# Side-chain requirements of a minibinder for a DnaB-like helicase N-terminal domain

The target is a DnaB-like helicase N-terminal domain-containing protein from an unclassified Novosphingobium, and the sequence studied may represent a single domain of it. Its binding site is a largely helical surface, with alanines and leucines bordered by polar and charged residues.

Target sequence: MSEAPSSMLGNIEAEAALLGTLLMDNGAIEAAADRLTGPDFIEPLHGRIFEAITRESALGRSVSPITIKPHFTDDPAMQALGGTAYLMRLASDGHTLIA

Starting minibinder, 88 residues: MSDEEFVRDVIRFIARRIPSLASFLDEVTVESDPDDPDVLVVRRPDGTTFRVSRDEIEIARDGGSYRDKVVVLLIFYIREQRRALRRQ

The predicted pose of the binder on its target:
Amino acid sequence: MSEAPSSMLGNIEAEAALLGTLLMDNGAIEAAADRLTGPDFIEPLHGRIFEAITRESALGRSVSPITIKPHFTDDPAMQALGGTAYLMRLASDGHTLIA
Amino acid sequence: MSDEEFVRDVIRFIARRIPSLASFLDEVTVESDPDDPDVLVVRRPDGTTFRVSRDEIEIARDGGSYRDKVVVLLIFYIREQRRALRRQ
């Protein structure tokens, strides 16, 4: 049985990678929304980012760090990570993964 | 390429691009579930496993872009790990 801290760290990084990919490739959002919900994310902030992504996409809006940022201006968990610049970091890592 | 080889290759690609996942994913094995032909079992170095649908993998293989393949595998990884934790 794996140790919980090590397993949870890998899960959180996989979550970040998915979110970054969705911020860079909006064509994948529907497939993700069909298979995941916010509570599936171990990191609650990631669940909230995912829900914002799916809500904006369902409204027909483009999804990017810029369009998602207003949802998180006052989010304490995101502020602890350096503010809404975290969204740009996610997108940058997502680009690196899928380019 | 078999579905098993395909899944292993995408997982290895993810592990190389996200170094913190390498200790979990870099040396995985992928085998069919002998009791369910739609299931591929991914075994991690620590002996834990997660399950991937063969039908969904074949759809991703047909989708054309490597992004779709990465997204599908990340979705399975996230969903299966969270559901495993909730069962405890």

The binder initially lays its fourth helix across target Ala14, Leu18 and Ala28, while its first and second helices meet target Leu97 and Gly10, respectively. All structures and outcomes below come from a predictive model and may differ from what an experiment would find. Mutations always refer to the binder, and each candidate is compared with the best design so far, called the parent sequence.

## Phe13→Trp, Arg17→Thr, Glu56→Ser and Arg82→Glu

This candidate may well bind far less tightly than the parent sequence. In the parent, Phe13 and Arg17 rest on target Leu97, Glu56 pairs with target Arg35, and Arg82 hydrogen-bonds to the backbone of target Pro39. The candidate cannot be placed reliably, leaving the responsible mutation unknown.

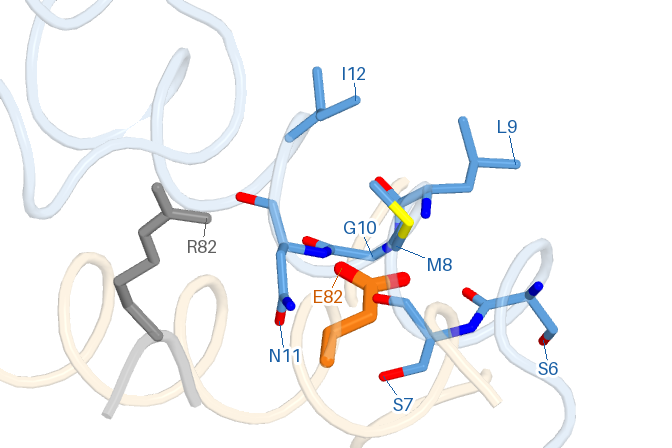
Arg82→Glu, with the variant overlaid on the earlier pose and target Ser6 to Ile12 drawn; old side chains are gray, new ones orange and target residues blue. Throughout, dashed lines are the polar contacts of just the one model drawn; the text goes by what most predictions agree on, which may be fewer bonds.

## Gln81→Met

Adding Gln81→Met should make little difference to binding. Both side chains lie against target Asn11 from helix 4, suggesting that this contact does not need the glutamine amide. The parent sequence is retained.

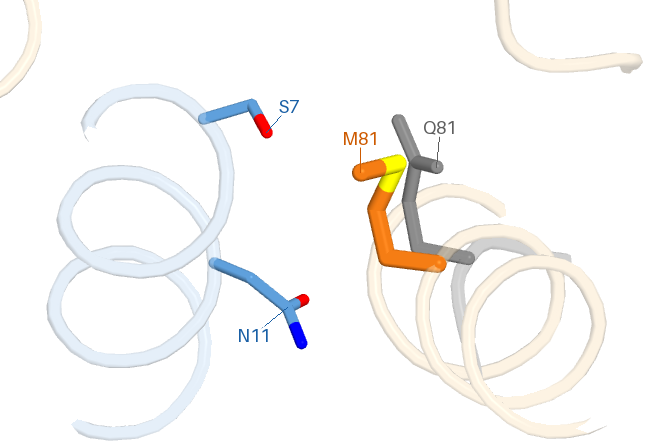
Gln81→Met with target Ser7 and Asn11.

## Arg17→Ser, Ser20→His, Asp68→Arg and Ile78→His

For this candidate, predicted affinity falls. No dependable pose emerges. Arg68 removes a like charge near target Asp25, but the candidate also replaces Arg17 and Ser20, which hydrogen-bond to the target's Thr96 backbone and Glu13, respectively. Polar histidine may also be ill-suited to the place of Ile78 against target Ala14 and Leu18.

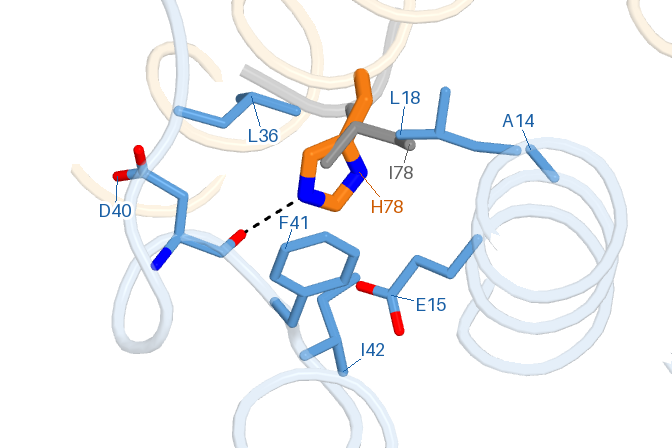
Ile78→His with target Ala14, Glu15, Leu18 and Phe41.

## Arg67→Glu

The Arg67→Glu candidate shows essentially unchanged binding in the model. This helix 4 position keeps its contact with target Ile98 and loses that with Asp25, while binder Tyr77 gains target Asn11. The arginine forms no salt bridge in this parent, which may explain the tolerance. The mutation is not kept.

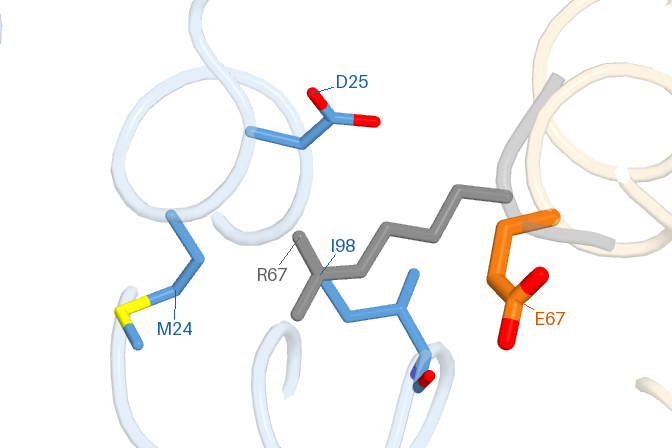
Arg67→Glu with target Met24, Asp25 and Ile98.

## Phe24→Arg and Val71→Phe

Together, these mutations may well loosen binding. The parent's Phe24 covers target Ser6, Ser7 and Gly10, and its Val71 meets target Ala28. A charge at the first position or a bulky ring at the second could disturb the fit, but the candidate's pose is too uncertain to tell.

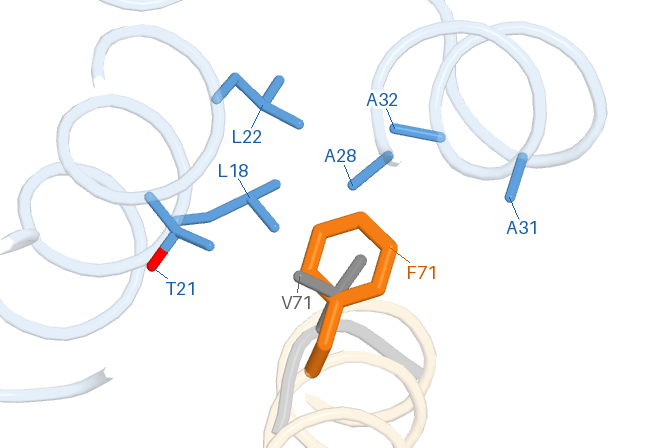
Val71→Phe with target Leu18, Thr21, Ala28 and Ala32.

## Arg17→Lys, Val71→Ile, Phe76→Leu and Leu85→Ala

Adding these mutations should make binding much tighter, and the candidate becomes the parent sequence. Ile71 reaches target Thr21 as well as Ala28, plausibly filling space that valine leaves empty. Lys17 stays on target Leu97 without the hydrogen bond to Thr96, Leu76 grazes target Arg35, and Ala85 lets go of target Ile42.

Elsewhere, binder Ile75 gains target Ala31 and Tyr77 gains Asn11, while Phe13 and Val70 leave target Leu97 and the Glu56 salt bridge disappears. Helix 4 may be better seated, although no single mutation can be credited.

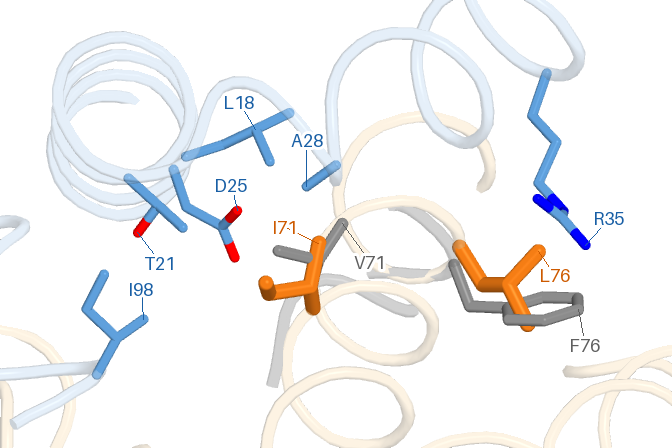
Val71→Ile and Phe76→Leu with target Thr21, Ala28 and Arg35.

## Ile18→Met and Arg79→Ala

Predicted affinity falls sharply for this candidate. In the loop after helix 1, Met18 trades target Ala17 for Asp93 and Leu97. Ala79 only brushes target Leu36, against which the arginine packs, and binder Ser20 loses its hydrogen bond to target Glu13. Either mutation could be responsible.

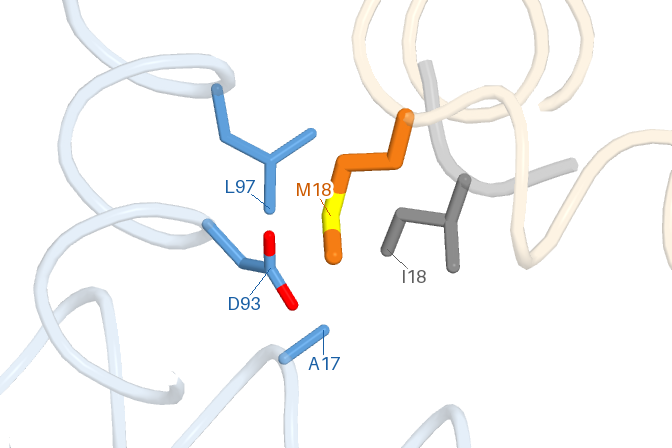
Ile18→Met with target Ala17, Asp93 and Leu97.

## Ile18→Arg

The Ile18→Arg candidate shows much poorer modelled binding. Arginine keeps target Ala17 and, like methionine, extends to Asp93 and Leu97, but forms no salt bridge. Both results suggest that a compact, branched side chain suits this loop better than a long, flexible one.

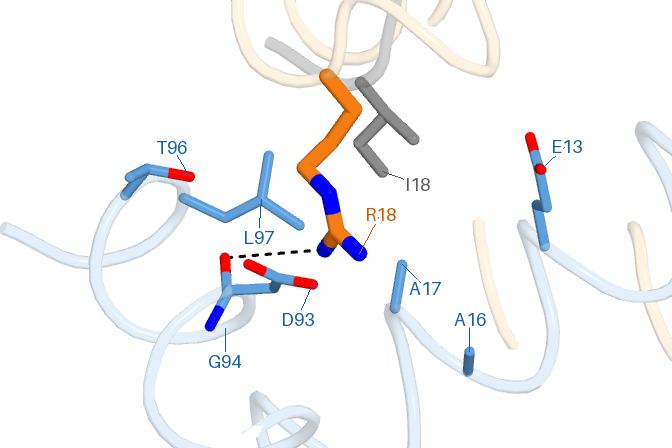
Ile18→Arg with target Ala17, Asp93 and Leu97.

## Ser20→Gly

Taken alone, Ser20→Gly may well tighten binding, and it joins the parent sequence. Serine packs against target Glu13 and hydrogen-bonds to it, whereas glycine bonds through its backbone. Removing the side chain may let this end of helix 2 settle more comfortably against the glutamate.

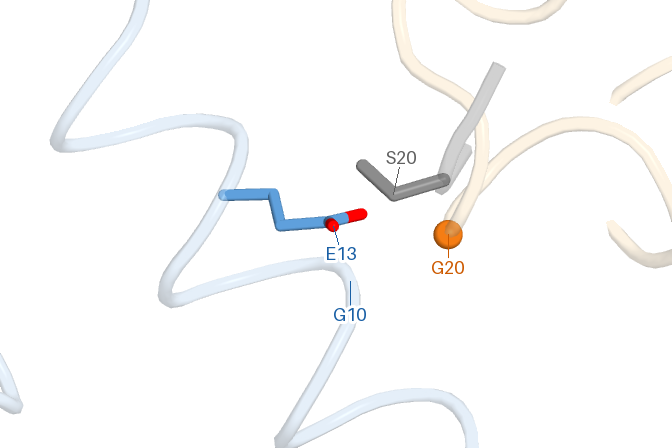
Ser20→Gly with target Gly10 and Glu13.

## Arg67→Glu in the Gly20 background

Adding Arg67→Glu to this parent should make binding much weaker. Arg67 now forms a salt bridge with target Asp25, which glutamate replaces with a pairing of like charges. Binder Gly20 also loses its bond to target Glu13. The contrast with the earlier result suggests that reversing the charge becomes costly once the salt bridge exists.

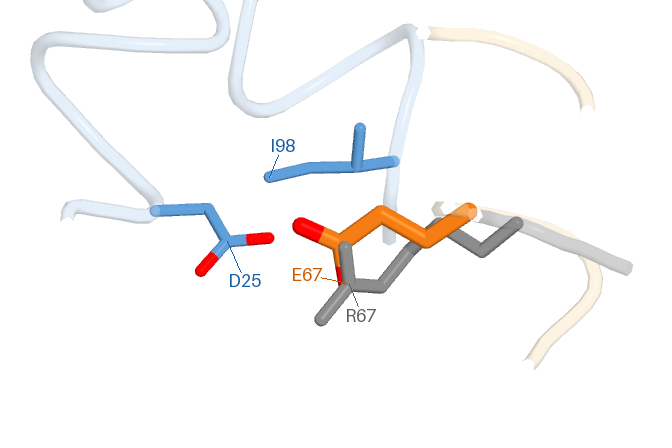
Arg67→Glu with target Asp25 and Ile98.

## Glu56→Asp

For Glu56→Asp, computed affinity drops steeply. Neither side chain on helix 3 touches the target consistently, so local contacts do not explain the result. Binder Ile18 and Gly20 both lose their hold on target Glu13, which hints at an indirect shift in the pose.

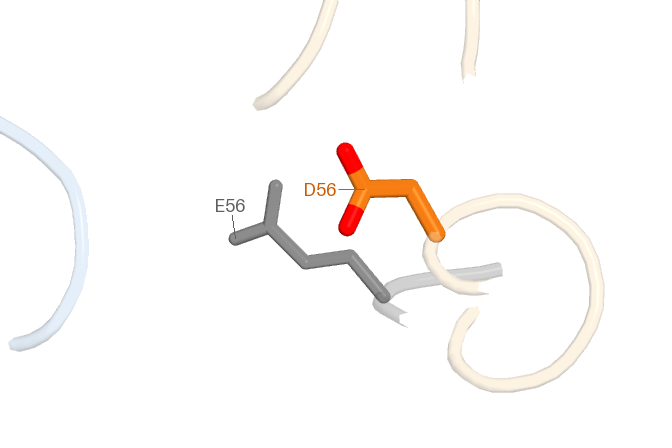
Glu56→Asp, with no target residue near enough to draw.

## Gln81→Met and Arg82→Gly

This candidate shows better predicted binding and becomes the parent sequence. Met81 remains against target Asn11, while Gly82 gives up the hydrogen bond to the backbone of target Pro39 and only skims Asp40 and Ile42. Binder Phe24, Val72 and Ile78 gain target Ser6, Arg35 and Phe41, respectively, and binder Asp68 no longer crowds target Asp25.

Removing the arginine may allow helix 4 to resettle. However, Met81 was neutral only in an earlier parent and Gly82 is never tested alone, so the gain belongs to the pair.

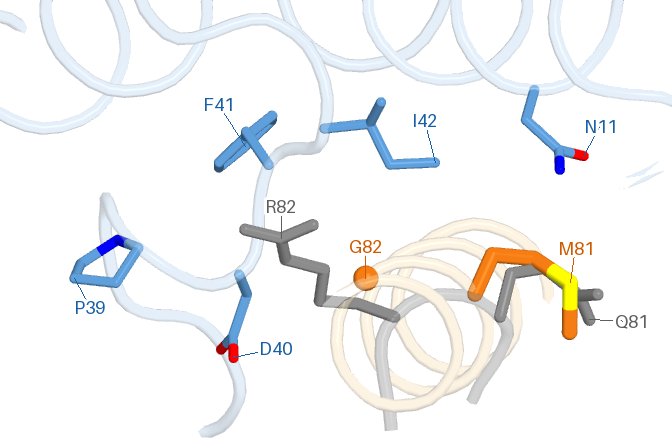
Arg82→Gly and Gln81→Met with target Asn11, Pro39, Asp40 and Ile42.

## Pro19→Met and Met81→Arg

This pair may well weaken binding greatly. Pro19 scarcely meets target Glu13, whereas Met19 lies on target Gly10 and Ala14; Arg81 keeps target Asn11. Binder Gly20, Leu21 and Phe24 all lose contacts, so replacing the rigid proline may dislodge helix 2, although Arg81 could contribute.

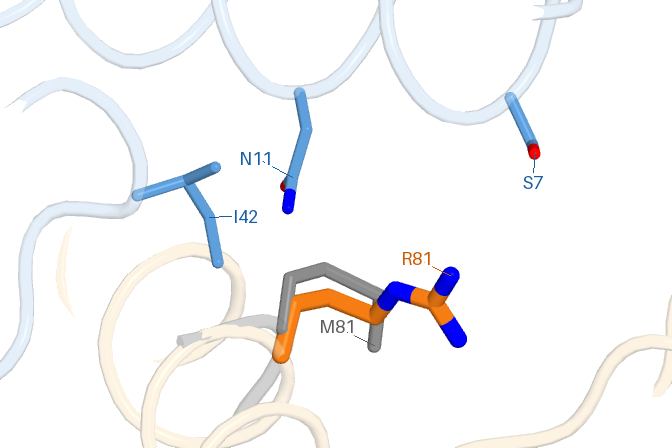
Met81→Arg with target Ser7, Asn11 and Ile42.

## Leu21→Asn and Met81→Leu

Adding these mutations should make binding far weaker. Leu21 covers target Gly10, but the polar Asn21 makes no lasting contact, and binder Gly20 loses its bond to target Glu13. Leu81 retains target Asn11 while binder Tyr77 loses it. Lost nonpolar cover over the target glycine is a plausible cause, though it is not isolated.

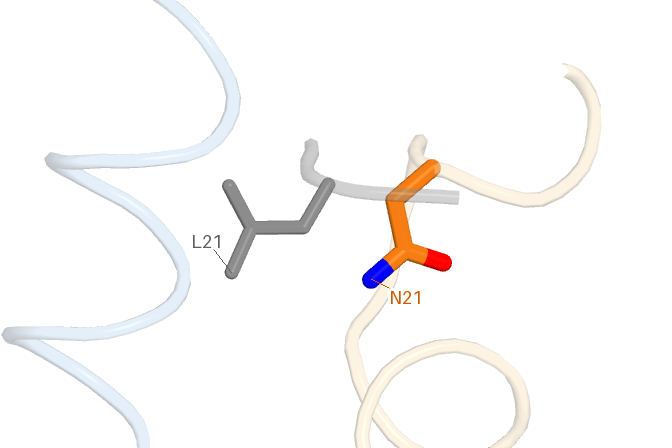
Leu21→Asn, with the old binder overlaid on the new pose and no target residue near enough to draw.

## Val72→Phe and Ile78→Glu

Expected affinity falls substantially for this candidate. Phe72 adds target Ala31 to the existing contact with Arg35. Glu78 loses target Ala14 and brings a negative charge beside target Glu15 and the nonpolar Leu18 and Phe41. Repulsion and the cost of burying a charge probably contribute, and the larger ring may too.

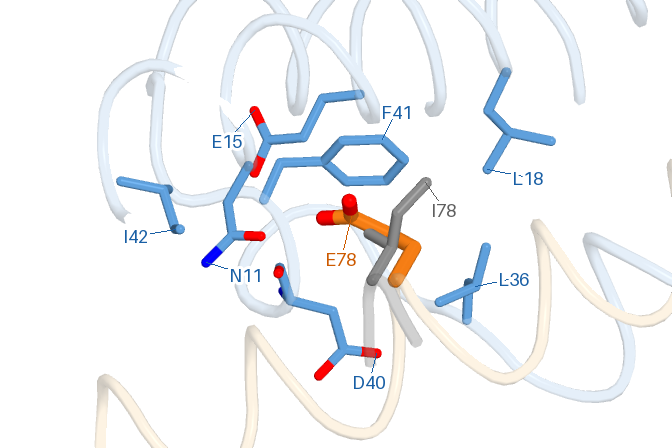
Ile78→Glu with target Glu15, Leu18, Leu36 and Phe41.

## Phe24→Ile

The Phe24→Ile candidate shows about the same predicted binding. Isoleucine keeps target Ser7 but loses Ser6, while binder Ile18 gains target Ala17. An aromatic ring appears dispensable at this edge of the site, although the parent sequence retains it.

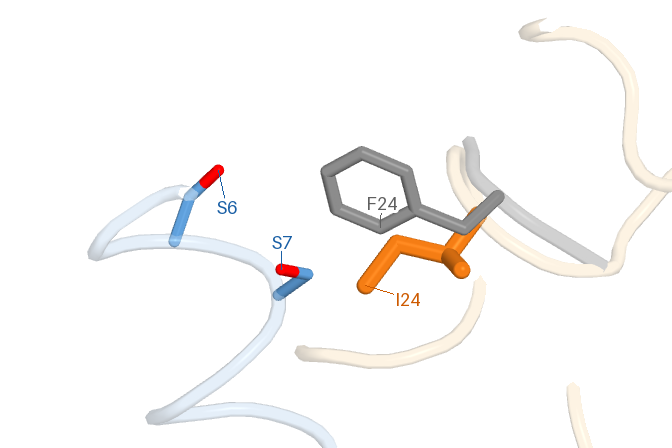
Phe24→Ile with target Ser6 and Ser7.

## Ile59→Arg and Val72→Glu

This candidate may well bind much less tightly. Glu72 replaces packing against target Arg35 with a salt bridge, and Arg59 loses the isoleucine's faint contact with that residue. Like charges also approach: binder Asp68 nears target Asp25, and binder Arg79 nears target Arg35. These may outweigh the new bridge.

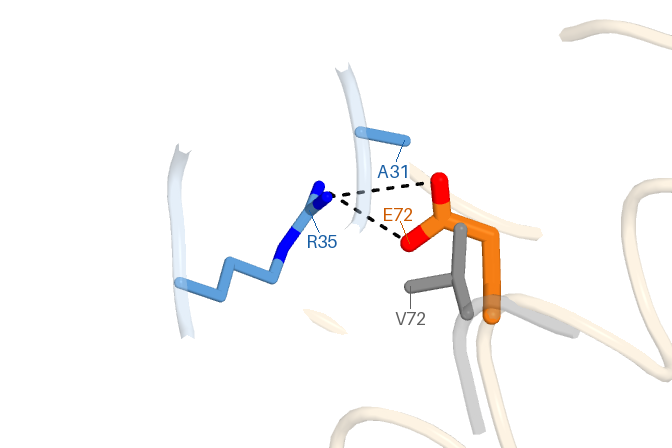
Val72→Glu with target Ala31 and Arg35.

## Glu56→His and Arg67→Phe

Adding this pair should weaken binding markedly. Phe67 lies against target Thr21 and Ile98 but cannot pair with Asp25, and His56 loses a marginal contact with target Arg35. Binder Ile71 also leaves target Ala28. The lost salt bridge offers one explanation, but position 56 has already proved sensitive on its own.

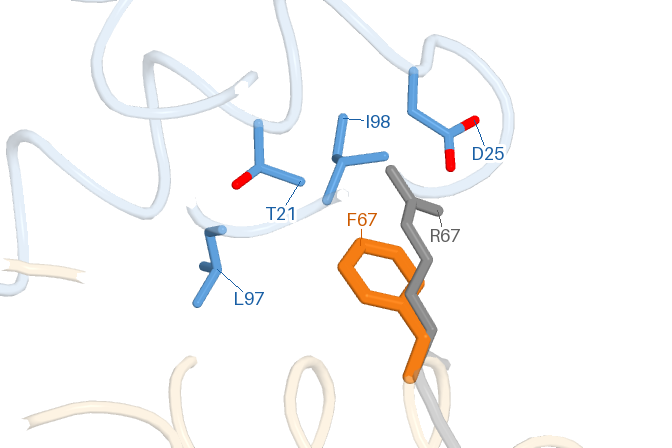
Arg67→Phe with target Thr21, Asp25, Leu97 and Ile98.

## Phe13→Ile, Asp46→Ser, Arg79→Glu and Arg86→Thr

For this candidate, predicted affinity falls a long way, and no credible pose is found. In the parent, Phe13 grazes target Leu97 and Asp46 makes no stable contact. Arg79 rests on target Leu36, while Arg86 pairs with target Asp40 and hydrogen-bonds to the backbone of Pro39. Losing these arginines near an acidic loop is a likely, unproven cause.

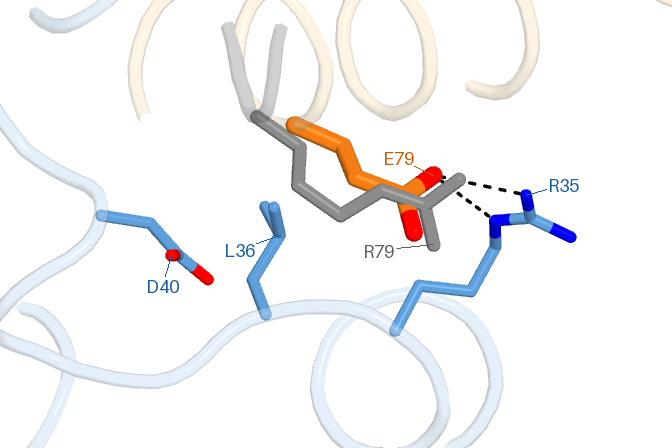
Arg79→Glu with target Arg35, Leu36 and Asp40.

## The resulting design

The best design carries Arg17→Lys, Ser20→Gly, Val71→Ile, Phe76→Leu, Gln81→Met, Arg82→Gly and Leu85→Ala. It is predicted to bind far better than the starting binder, with a confidently modelled interface.

Final sequence: MSDEEFVRDVIRFIARKIPGLASFLDEVTVESDPDDPDVLVVRRPDGTTFRVSRDEIEIARDGGSYRDKVIVLLILYIREMGRAARRQ

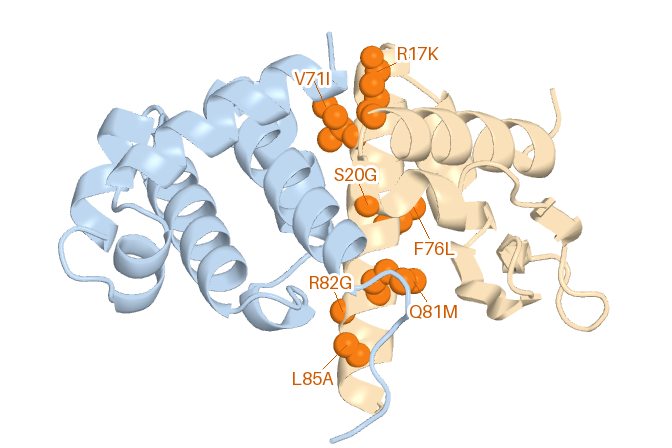
The final complex, with the target pale blue, the binder pale orange and side chains that differ from the start as orange spheres.

## What the target asks of a binder

The predictions favor an aliphatic face on helix 4. Binder Ile71 meets target Thr21 and Ala28, while Leu74, Ile75 and Ile78 surround target Leu18 and cover the neighboring alanines. At the margins, binder Val72 rests on target Arg35, Arg79 on Leu36, and Tyr77 and Met81 on Asn11, with the tyrosine supplying a hydrogen bond. Positive charge is favored opposite the target's aspartates, with binder Arg67 facing Asp25 and, on less direct evidence, Arg86 facing Asp40.

Around helix 2, the model favors compact Ile18, Gly20 with its backbone bonded to target Glu13, and nonpolar Leu21 over target Gly10. Position 24 accepts phenylalanine or isoleucine.

The predictions argue against long side chains at binder position 18, an acid at 67 once its salt bridge has formed, and even a conservative change at Glu56. Polar or charged replacements at 21, 72 and 78 also fare poorly, though only in combination with other mutations. An added contact or salt bridge is no assurance of better predicted binding when the rest of the interface shifts with it.